User: The target is a thioredoxin-dependent peroxiredoxin, a peroxide-reducing enzyme, from a Candidatus Methanomethylophilaceae archaeon. The binder is a 71-residue minibinder.

Target sequence: MEIGERFPDYVLTDDTGAEFDSRSMAGKRYVLYFYPKDNTGGCTTEAKEFTAASPDLADIGVEVIGVSRDSTASHQRFKEKQGLGIRLLTDADHTLMEKVGAWGLKTNYGKTFEGVKRTTFIIGKDGNVEAVWNNVKVAGHVAKVVEKARSLQ

Starting binder: DKEIIARIIRKIYHKIMQRIPNAFEEVIDELRKKSKSEEDKEALKEIERDFYYEIEDLNMELEMFIKELLQ

Here is the predicted structure of the unmutated complex.
Amino acid sequence: MEIGERFPDYVLTDDTGAEFDSRSMAGKRYVLYFYPKDNTGGCTTEAKEFTAASPDLADIGVEVIGVSRDSTASHQRFKEKQGLGIRLLTDADHTLMEKVGAWGLKTNYGKTFEGVKRTTFIIGKDGNVEAVWNNVKVAGHVAKVVEKARSLQ
Amino acid sequence: DKEIIARIIRKIYHKIMQRIPNAFEEVIDELRKKSKSEEDKEALKEIERDFYYEIEDLNMELEMFIKELLQ
């Protein structure tokens, strides 16, 4: 997806087991990031860095929300184990991920598989994409997202 | 020279690391030939995803180590 496009409406289960409807975010800017799997090294680093940044983002009215295929129970264990302070959503069948380009073919050492592509969006108050990072490398990423969110104020 | 050392570390790492996916794929290919249900085939895909996510994490850890070395 590209800057200026309307982010698709979606309904997913959050880490409390409640329904999260993206239309509830109308009028609110938020970071939505897609990651491969709970309790893996890169995903843990990313989630902990976003948690550490979330007070600064909250000061400018921006929430951080993560999405993976993991179950609600897995998300709860992940948050408890790592001390995470961000909301996590479940896209178990990767339907939202496919719609937004966060799912597809990946290659490692000449082998291909289908999986989650690490992707981050800033979604504006009107529901349009204001920033996008594709094929994210975790190191230094969260700082760039915070910097961009501040610049959008 | 830290740049030369980093280049050597990367080369050695990836030469060794390549052997692990090759061994994994030999086993997974054998299991695919024997899988008869869609449930089994889907389970093998999940195992493959989890395996390569771990490889990606290890590769990221290498790059973080090299970044620290080069500072």

What is the site like?

Reply: The binder's first helix lies against the target's Tyr109 and Lys111. Its second crosses target strands bearing Trp103, Lys106, Asn108 and Phe113, and reaches Lys37, Arg69, Val138 and a helix at Gly41 and Gly42. Structures and outcomes here all come from computer predictions, with nothing measured in a lab.

User: Binder Glu25 touches target Lys111, Ile55 touches Tyr109, and Asp57 hydrogen-bonds to the Gly41 and Gly42 backbone. Is E25F/I55M/D57E neutral for binding?

Reply: No, it's predicted to be very detrimental. The variant has no reliable placement on the target, so the swaps can't be judged separately.

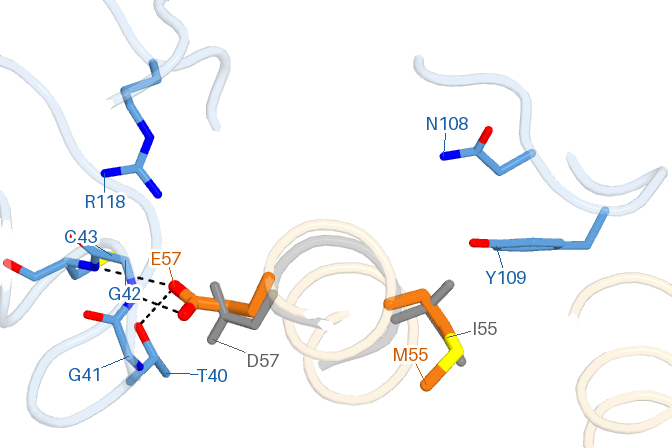
D57E and I55M near target Gly41, Gly42 and Tyr109, with old side chains gray, new ones orange and target residues blue. These views use one predicted model apiece and draw its polar contacts as dashes; the text follows the consensus of the predictions, so the two can differ.

User: Binder His14 and Asn59 hydrogen-bond to target Tyr109, and Asp50 forms a salt bridge with Lys37. H14R/D50E/N59D: keep or toss?

Reply: Toss; predicted binding worsens. Glu50 keeps the bridge and Asp59 bonds to and rests against Tyr109, but Arg14 has no stable contact and binder Gln18 leaves that ring. Looser cover of Tyr109 may contribute.

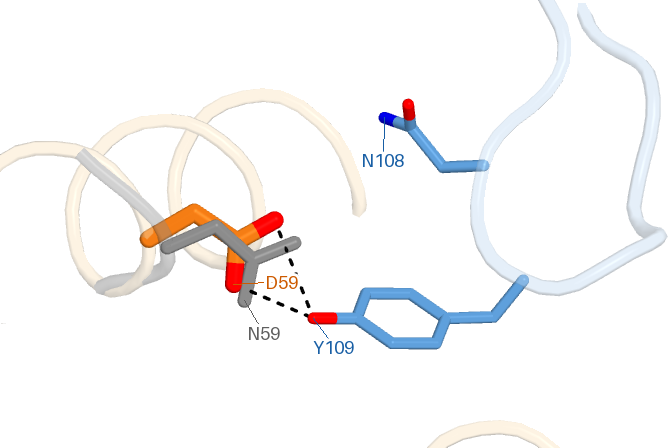
N59D beside target Asn108 and Tyr109.

User: Binder Arg49 lies across target Trp103 and Phe113 through Gly115, Tyr52 touches Asn108, Lys111 and Phe113, and Asp57 bonds to the glycines. Any penalty from R49N/Y52W/D57Y?

Reply: Yes, a large predicted penalty. No dependable binding arrangement emerges, and any of these size changes could be responsible.

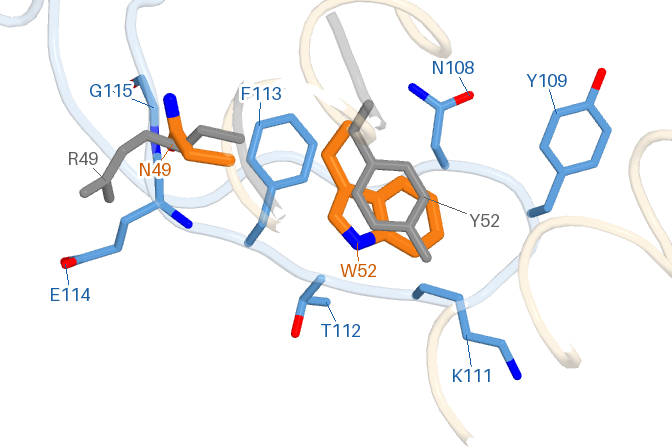
R49N and Y52W, laid onto the earlier design's pose, near target Asn108, Phe113 and Glu114.

User: Would you keep E48V/R49Y/D57Y or drop it? Binder Glu48 touches target Phe113, Arg49 bonds to the Glu114 backbone, and Asp57 to the glycines.

Reply: Drop it; modelled binding suffers badly, and the placement is uncertain. Like the previous variant, it replaces both Arg49 and Asp57, which casts suspicion on those positions without separating them.

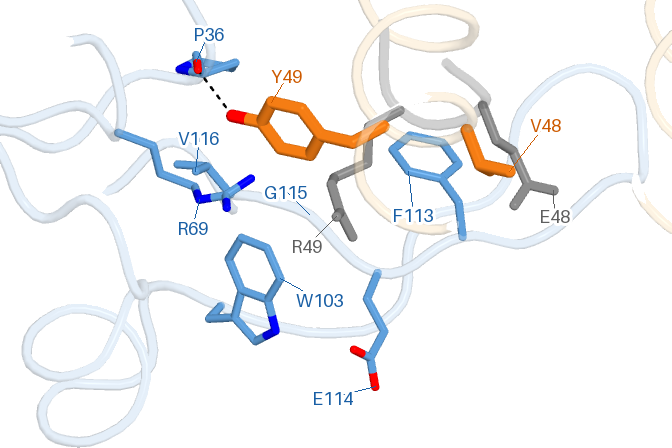
R49Y and E48V near target Arg69, Trp103 and Phe113.

User: Binder Asp50 pairs with target Lys37, Glu56 with Lys106 and Asn108, and Met60 touches Val138. Is D50E/E56Q/M60I an upgrade over the current lead?

Reply: No, it's a steep predicted downgrade, with no trustworthy complex to inspect. Glutamine lacks the charge to form a salt bridge with Lys106, which is one possible cause.

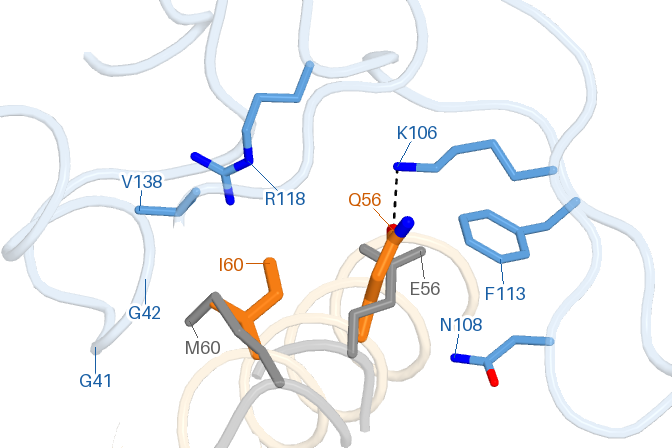
M60I and E56Q near target Lys106, Asn108 and Val138.

User: Binder Tyr13 only grazes target Tyr109. Does binding survive Y13L intact?

Reply: No, it's predicted to weaken greatly. Leu13 makes no lasting target contact, and binder Glu48 leaves Phe113, although Asp57 gains bonds to Thr40 and Arg118. These contacts don't explain so large a drop. Perhaps the tyrosine helps position the binder's helices.

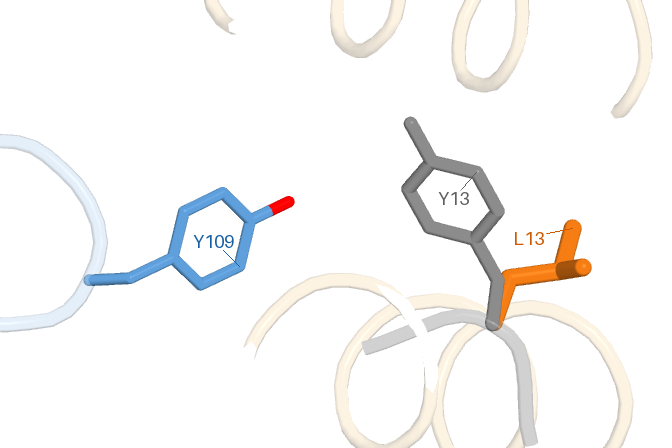
Y13L with target Tyr109.

User: Binder Tyr52 sits against target Asn108, Lys111 and Phe113. Is Y52F a neutral change?

Reply: Yes, about neutral in the prediction. Phe52 touches the same residues, though binder Tyr53 slips off Phe113. The hydroxyl at 52 seems dispensable.

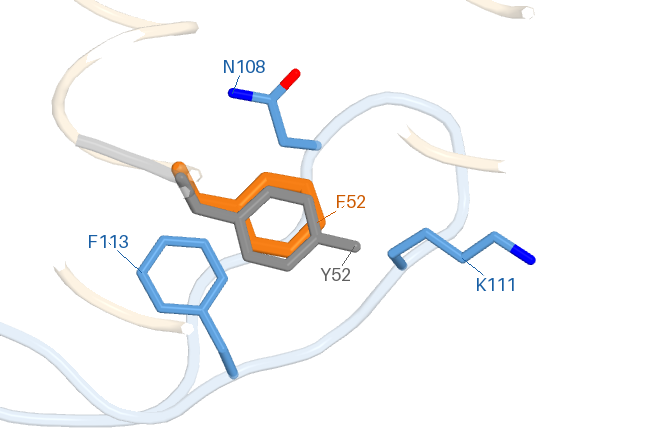
Y52F among target Asn108, Lys111 and Phe113.

User: Binder Tyr53 touches target Pro36 and Phe113 and bonds to the Val116 backbone. Y53L: keep or toss?

Reply: Either; computed binding hardly changes. Leu53 gives up the hydrogen bond and settles against Pro36, Lys37 and Thr40, which may compensate. The starting design remains the current lead.

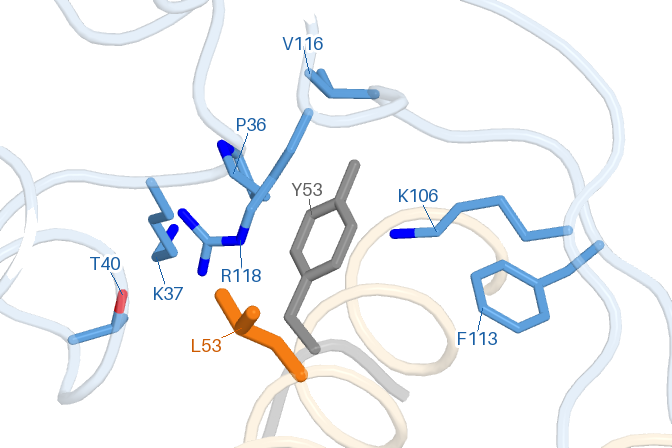
Y53L near target Pro36, Lys37, Thr40 and Val116.

User: Binder Arg49 covers the target patch around Trp103, Ile55 touches Tyr109, and Glu56 pairs with Lys106. Any penalty from R49H/I55F/E56Q?

Reply: Yes, a heavy predicted one, and the binder finds no convincing position. Glu56 loses its charge again, but the other swaps could matter as much.

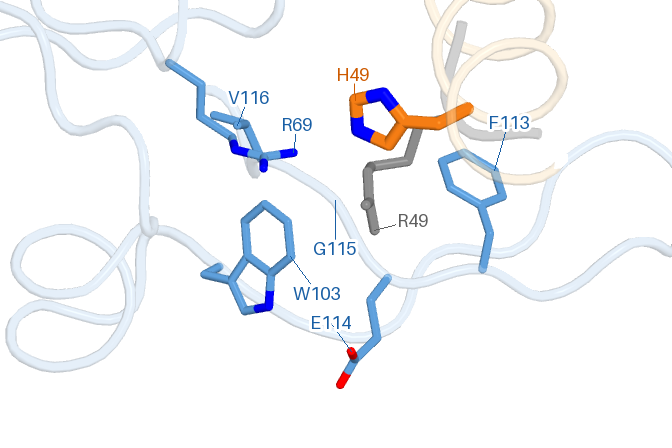
R49H near target Arg69, Trp103 and Phe113.

User: Would you keep E56D alone? Binder Glu56 has that salt bridge to target Lys106 and a hydrogen bond to Asn108.

Reply: Drop it; predicted binding suffers. Asp56 retains both interactions, while binder Asp57 gains a bond to Thr40 and Tyr53 loses Phe113. The shorter side chain may have to shift the helix to reach its partners, suggesting that length matters even with the charge preserved.

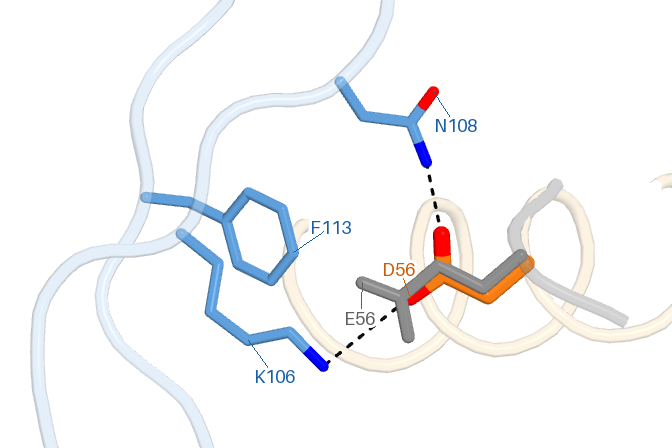
E56D near target Lys106, Asn108 and Phe113.

User: Binder Tyr13 skims target Tyr109, Glu48 touches Phe113, and Glu56 pairs with Lys106. Is Y13H/E48T/E56K an upgrade?

Reply: No, it's a major downgrade in the prediction, with no reliable docked structure. Lys56 could repel target Lys106, but position 13 has already shown sensitivity on its own.

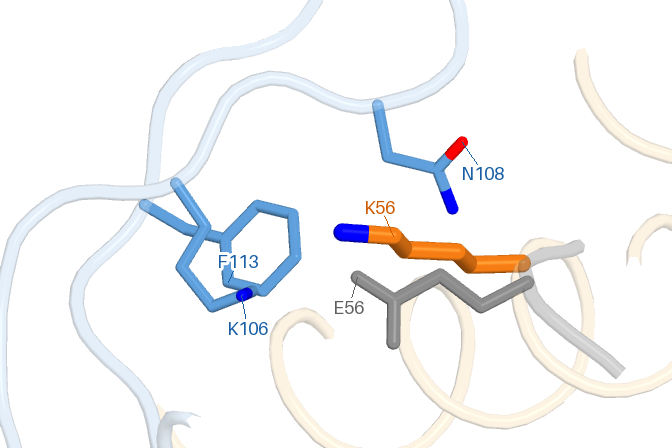
E56K near target Lys106, Asn108 and Phe113.

User: Binder His14, Pro21 and Asn59 all contact target Tyr109. Does binding survive H14R/P21V/N59D intact?

Reply: Yes, and it's predicted to improve, making this the current lead. Arg14 brushes Tyr109, Val21 rests against it, and Asp59 both touches it and hydrogen-bonds to it. H14R/N59D fared worse alongside D50E, so the difference lies in adding P21V, keeping Asp50, or both. Replacing proline restores a backbone NH and may steady the helix, but no variant isolates that.

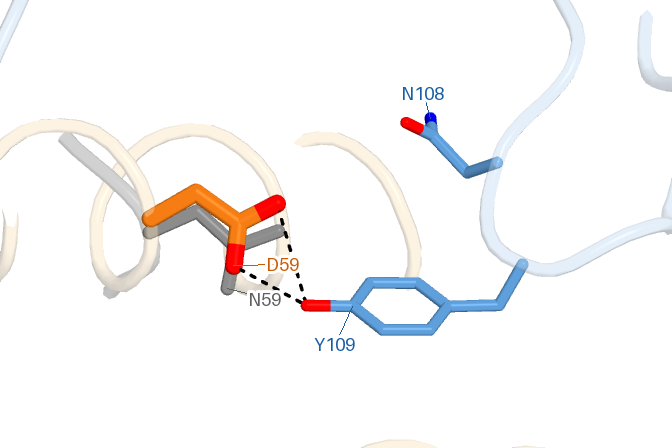
N59D with target Asn108 and Tyr109.

User: On that lead, binder Met60 touches target Val138. Is M60Q neutral?

Reply: Yes, essentially neutral as modelled, and it isn't carried forward. Gln60 touches Lys137 and bonds to the Val138 backbone, apparently an even trade for the hydrophobic contact.

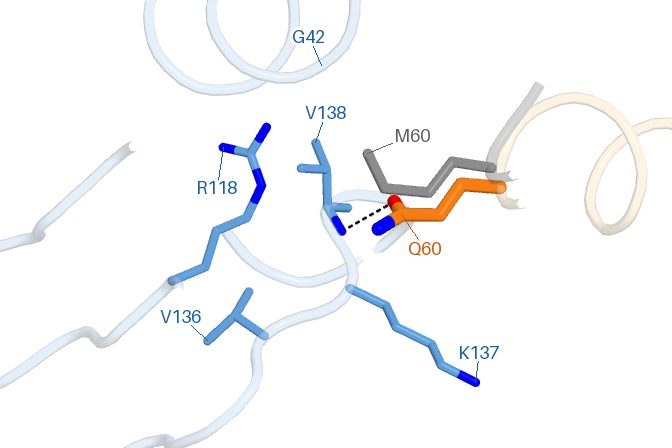
M60Q near target Lys137 and Val138.

User: Binder Glu48 touches target Phe113, Ile55 touches Tyr109, and Asp57 bonds to both glycines. E48W/I55L/D57E: keep or toss?

Reply: Toss; predicted binding worsens sharply. Trp48 reaches Lys111 and Phe113, Leu55 stays on Tyr109, and Glu57 gains a salt bridge with Arg118 but loses the Gly41 bond. Binder Glu56 also loses its bond to Asn108, and Met60 leaves Val138. The new contacts may come at the price of displacing the helix.

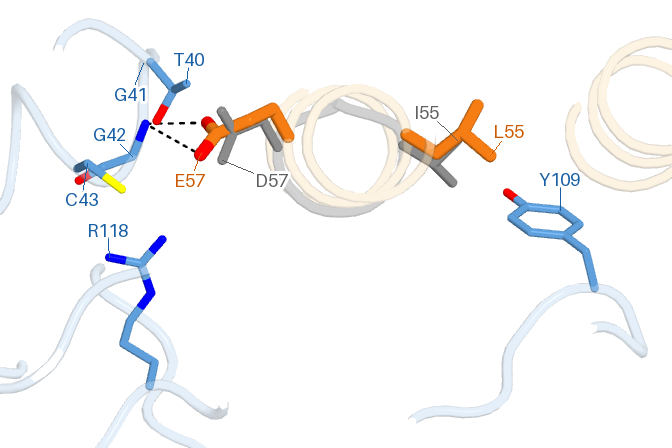
D57E and I55L near target Gly41, Gly42, Tyr109 and Arg118.

User: Any penalty from D57H alone, where binder Asp57 bonds to the backbone of target Gly41 and Gly42?

Reply: Yes, a predicted penalty. His57 still touches Gly41 but bonds only to Gly42. A short carboxylate probably suits the backbone NH groups at the start of this target helix, consistent with the poor results for every variant carrying glutamate or tyrosine here.

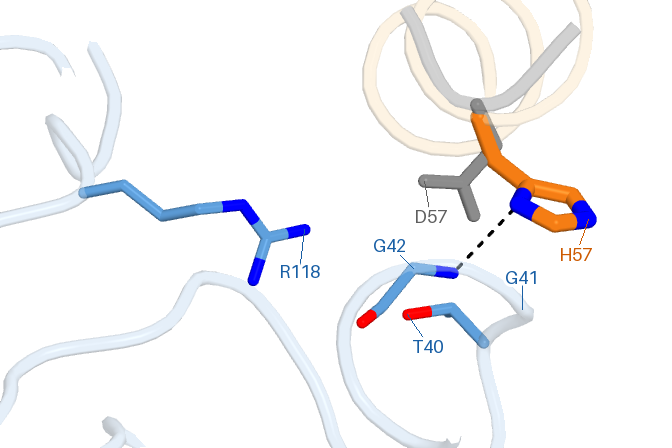
D57H near target Thr40, Gly41, Gly42 and Arg118.

User: Would you keep Y52H or drop it? Binder Tyr52 lies against target Asn108, Lys111 and Phe113.

Reply: Keep it; predicted binding improves, and it becomes the current lead. His52 stays on Phe113 and hydrogen-bonds to Asn108 through both side chain and backbone. Binder Val21 now reaches Lys111 and Glu56 nestles against Asn108, while Glu48 leaves Phe113. A smaller, polar ring likely adds bonding that phenylalanine can't offer.

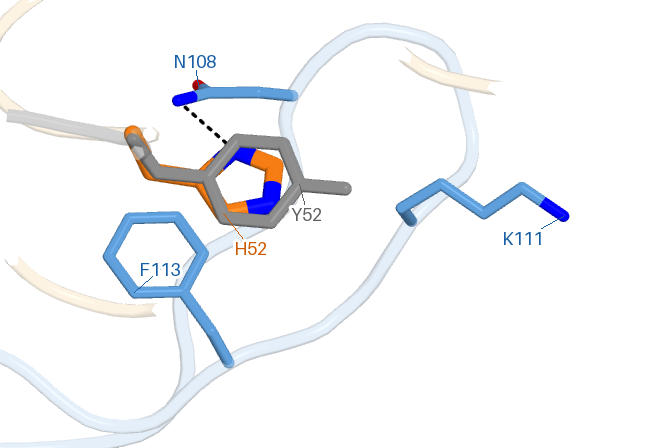
Y52H among target Asn108, Lys111 and Phe113.

User: Binder Tyr13 grazes target Tyr109, Glu46 pairs with Arg69, and Arg49 covers the Trp103 patch, close to Arg69's like charge. Is Y13E/E46D/R49Y an upgrade?

Reply: No, it's a large predicted downgrade. Glu13 still grazes Tyr109, Asp46 keeps the salt bridge, and Tyr49 bonds to the Pro36 backbone instead of Glu114's. Binder Glu56 trades Lys106 and Asn108 for Arg118, and His52 loses its backbone bond to Asn108. That disruption may outweigh any relief of charge repulsion, though no single swap can be blamed.

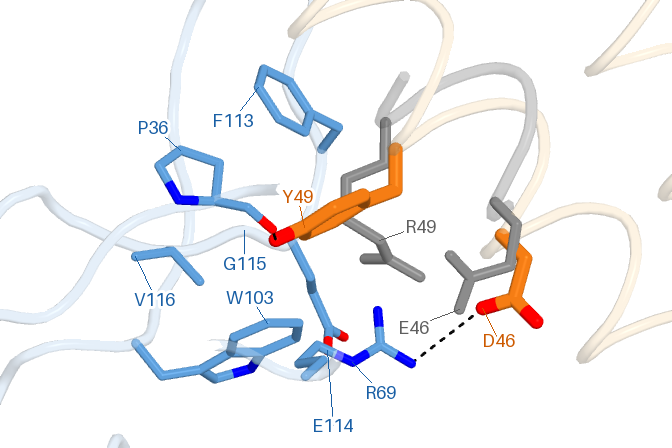
R49Y and E46D near target Pro36, Arg69 and Trp103.

User: Which design comes out best overall?

Reply: H14R/P21V/Y52H/N59D, which has a confidently modelled interface and is predicted to bind far better than the start.

Final binder: DKEIIARIIRKIYRKIMQRIVNAFEEVIDELRKKSKSEEDKEALKEIERDFHYEIEDLDMELEMFIKELLQ

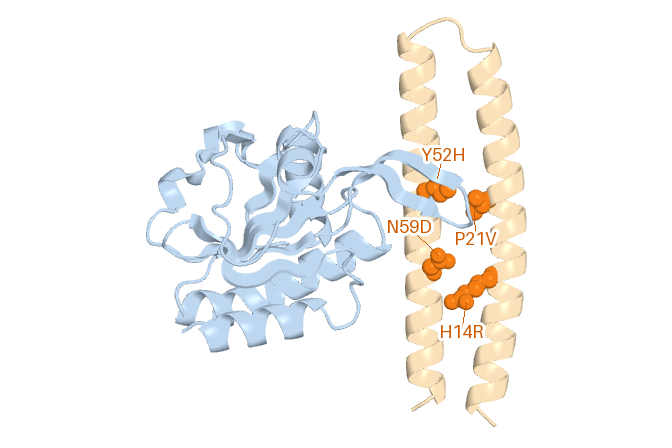
The whole final complex, with the target pale blue, the binder pale orange and side chains that differ from the start as orange spheres.

User: What does this target want from a binder?

Reply: The predictions favor precisely sized polar side chains on the binder's second helix: Asp57 for the target's Gly41 and Gly42 backbone, Glu56 for Lys106 and Asn108, and His52 for Asn108 and Phe113. Single swaps support each of these.

They also favor surrounding target Tyr109 with binder Arg14, Met17, Gln18, Val21, Ile55 and Asp59, though the evidence there is for the combination. The best design retains acidic Glu46 and Asp50 opposite target Arg69 and Lys37, and the long Arg49 across Trp103 and Phe113. Every variant replacing Arg49 fares far worse, but always with other swaps. Binder positions 53 and 60 are more forgiving, accepting leucine and glutamine respectively.

The predictions argue against shortening Glu56 or enlarging Asp57 and, less directly, against removing or reversing the charge at 56. They also argue against replacing binder Tyr13, which matters far more than its faint target contact suggests.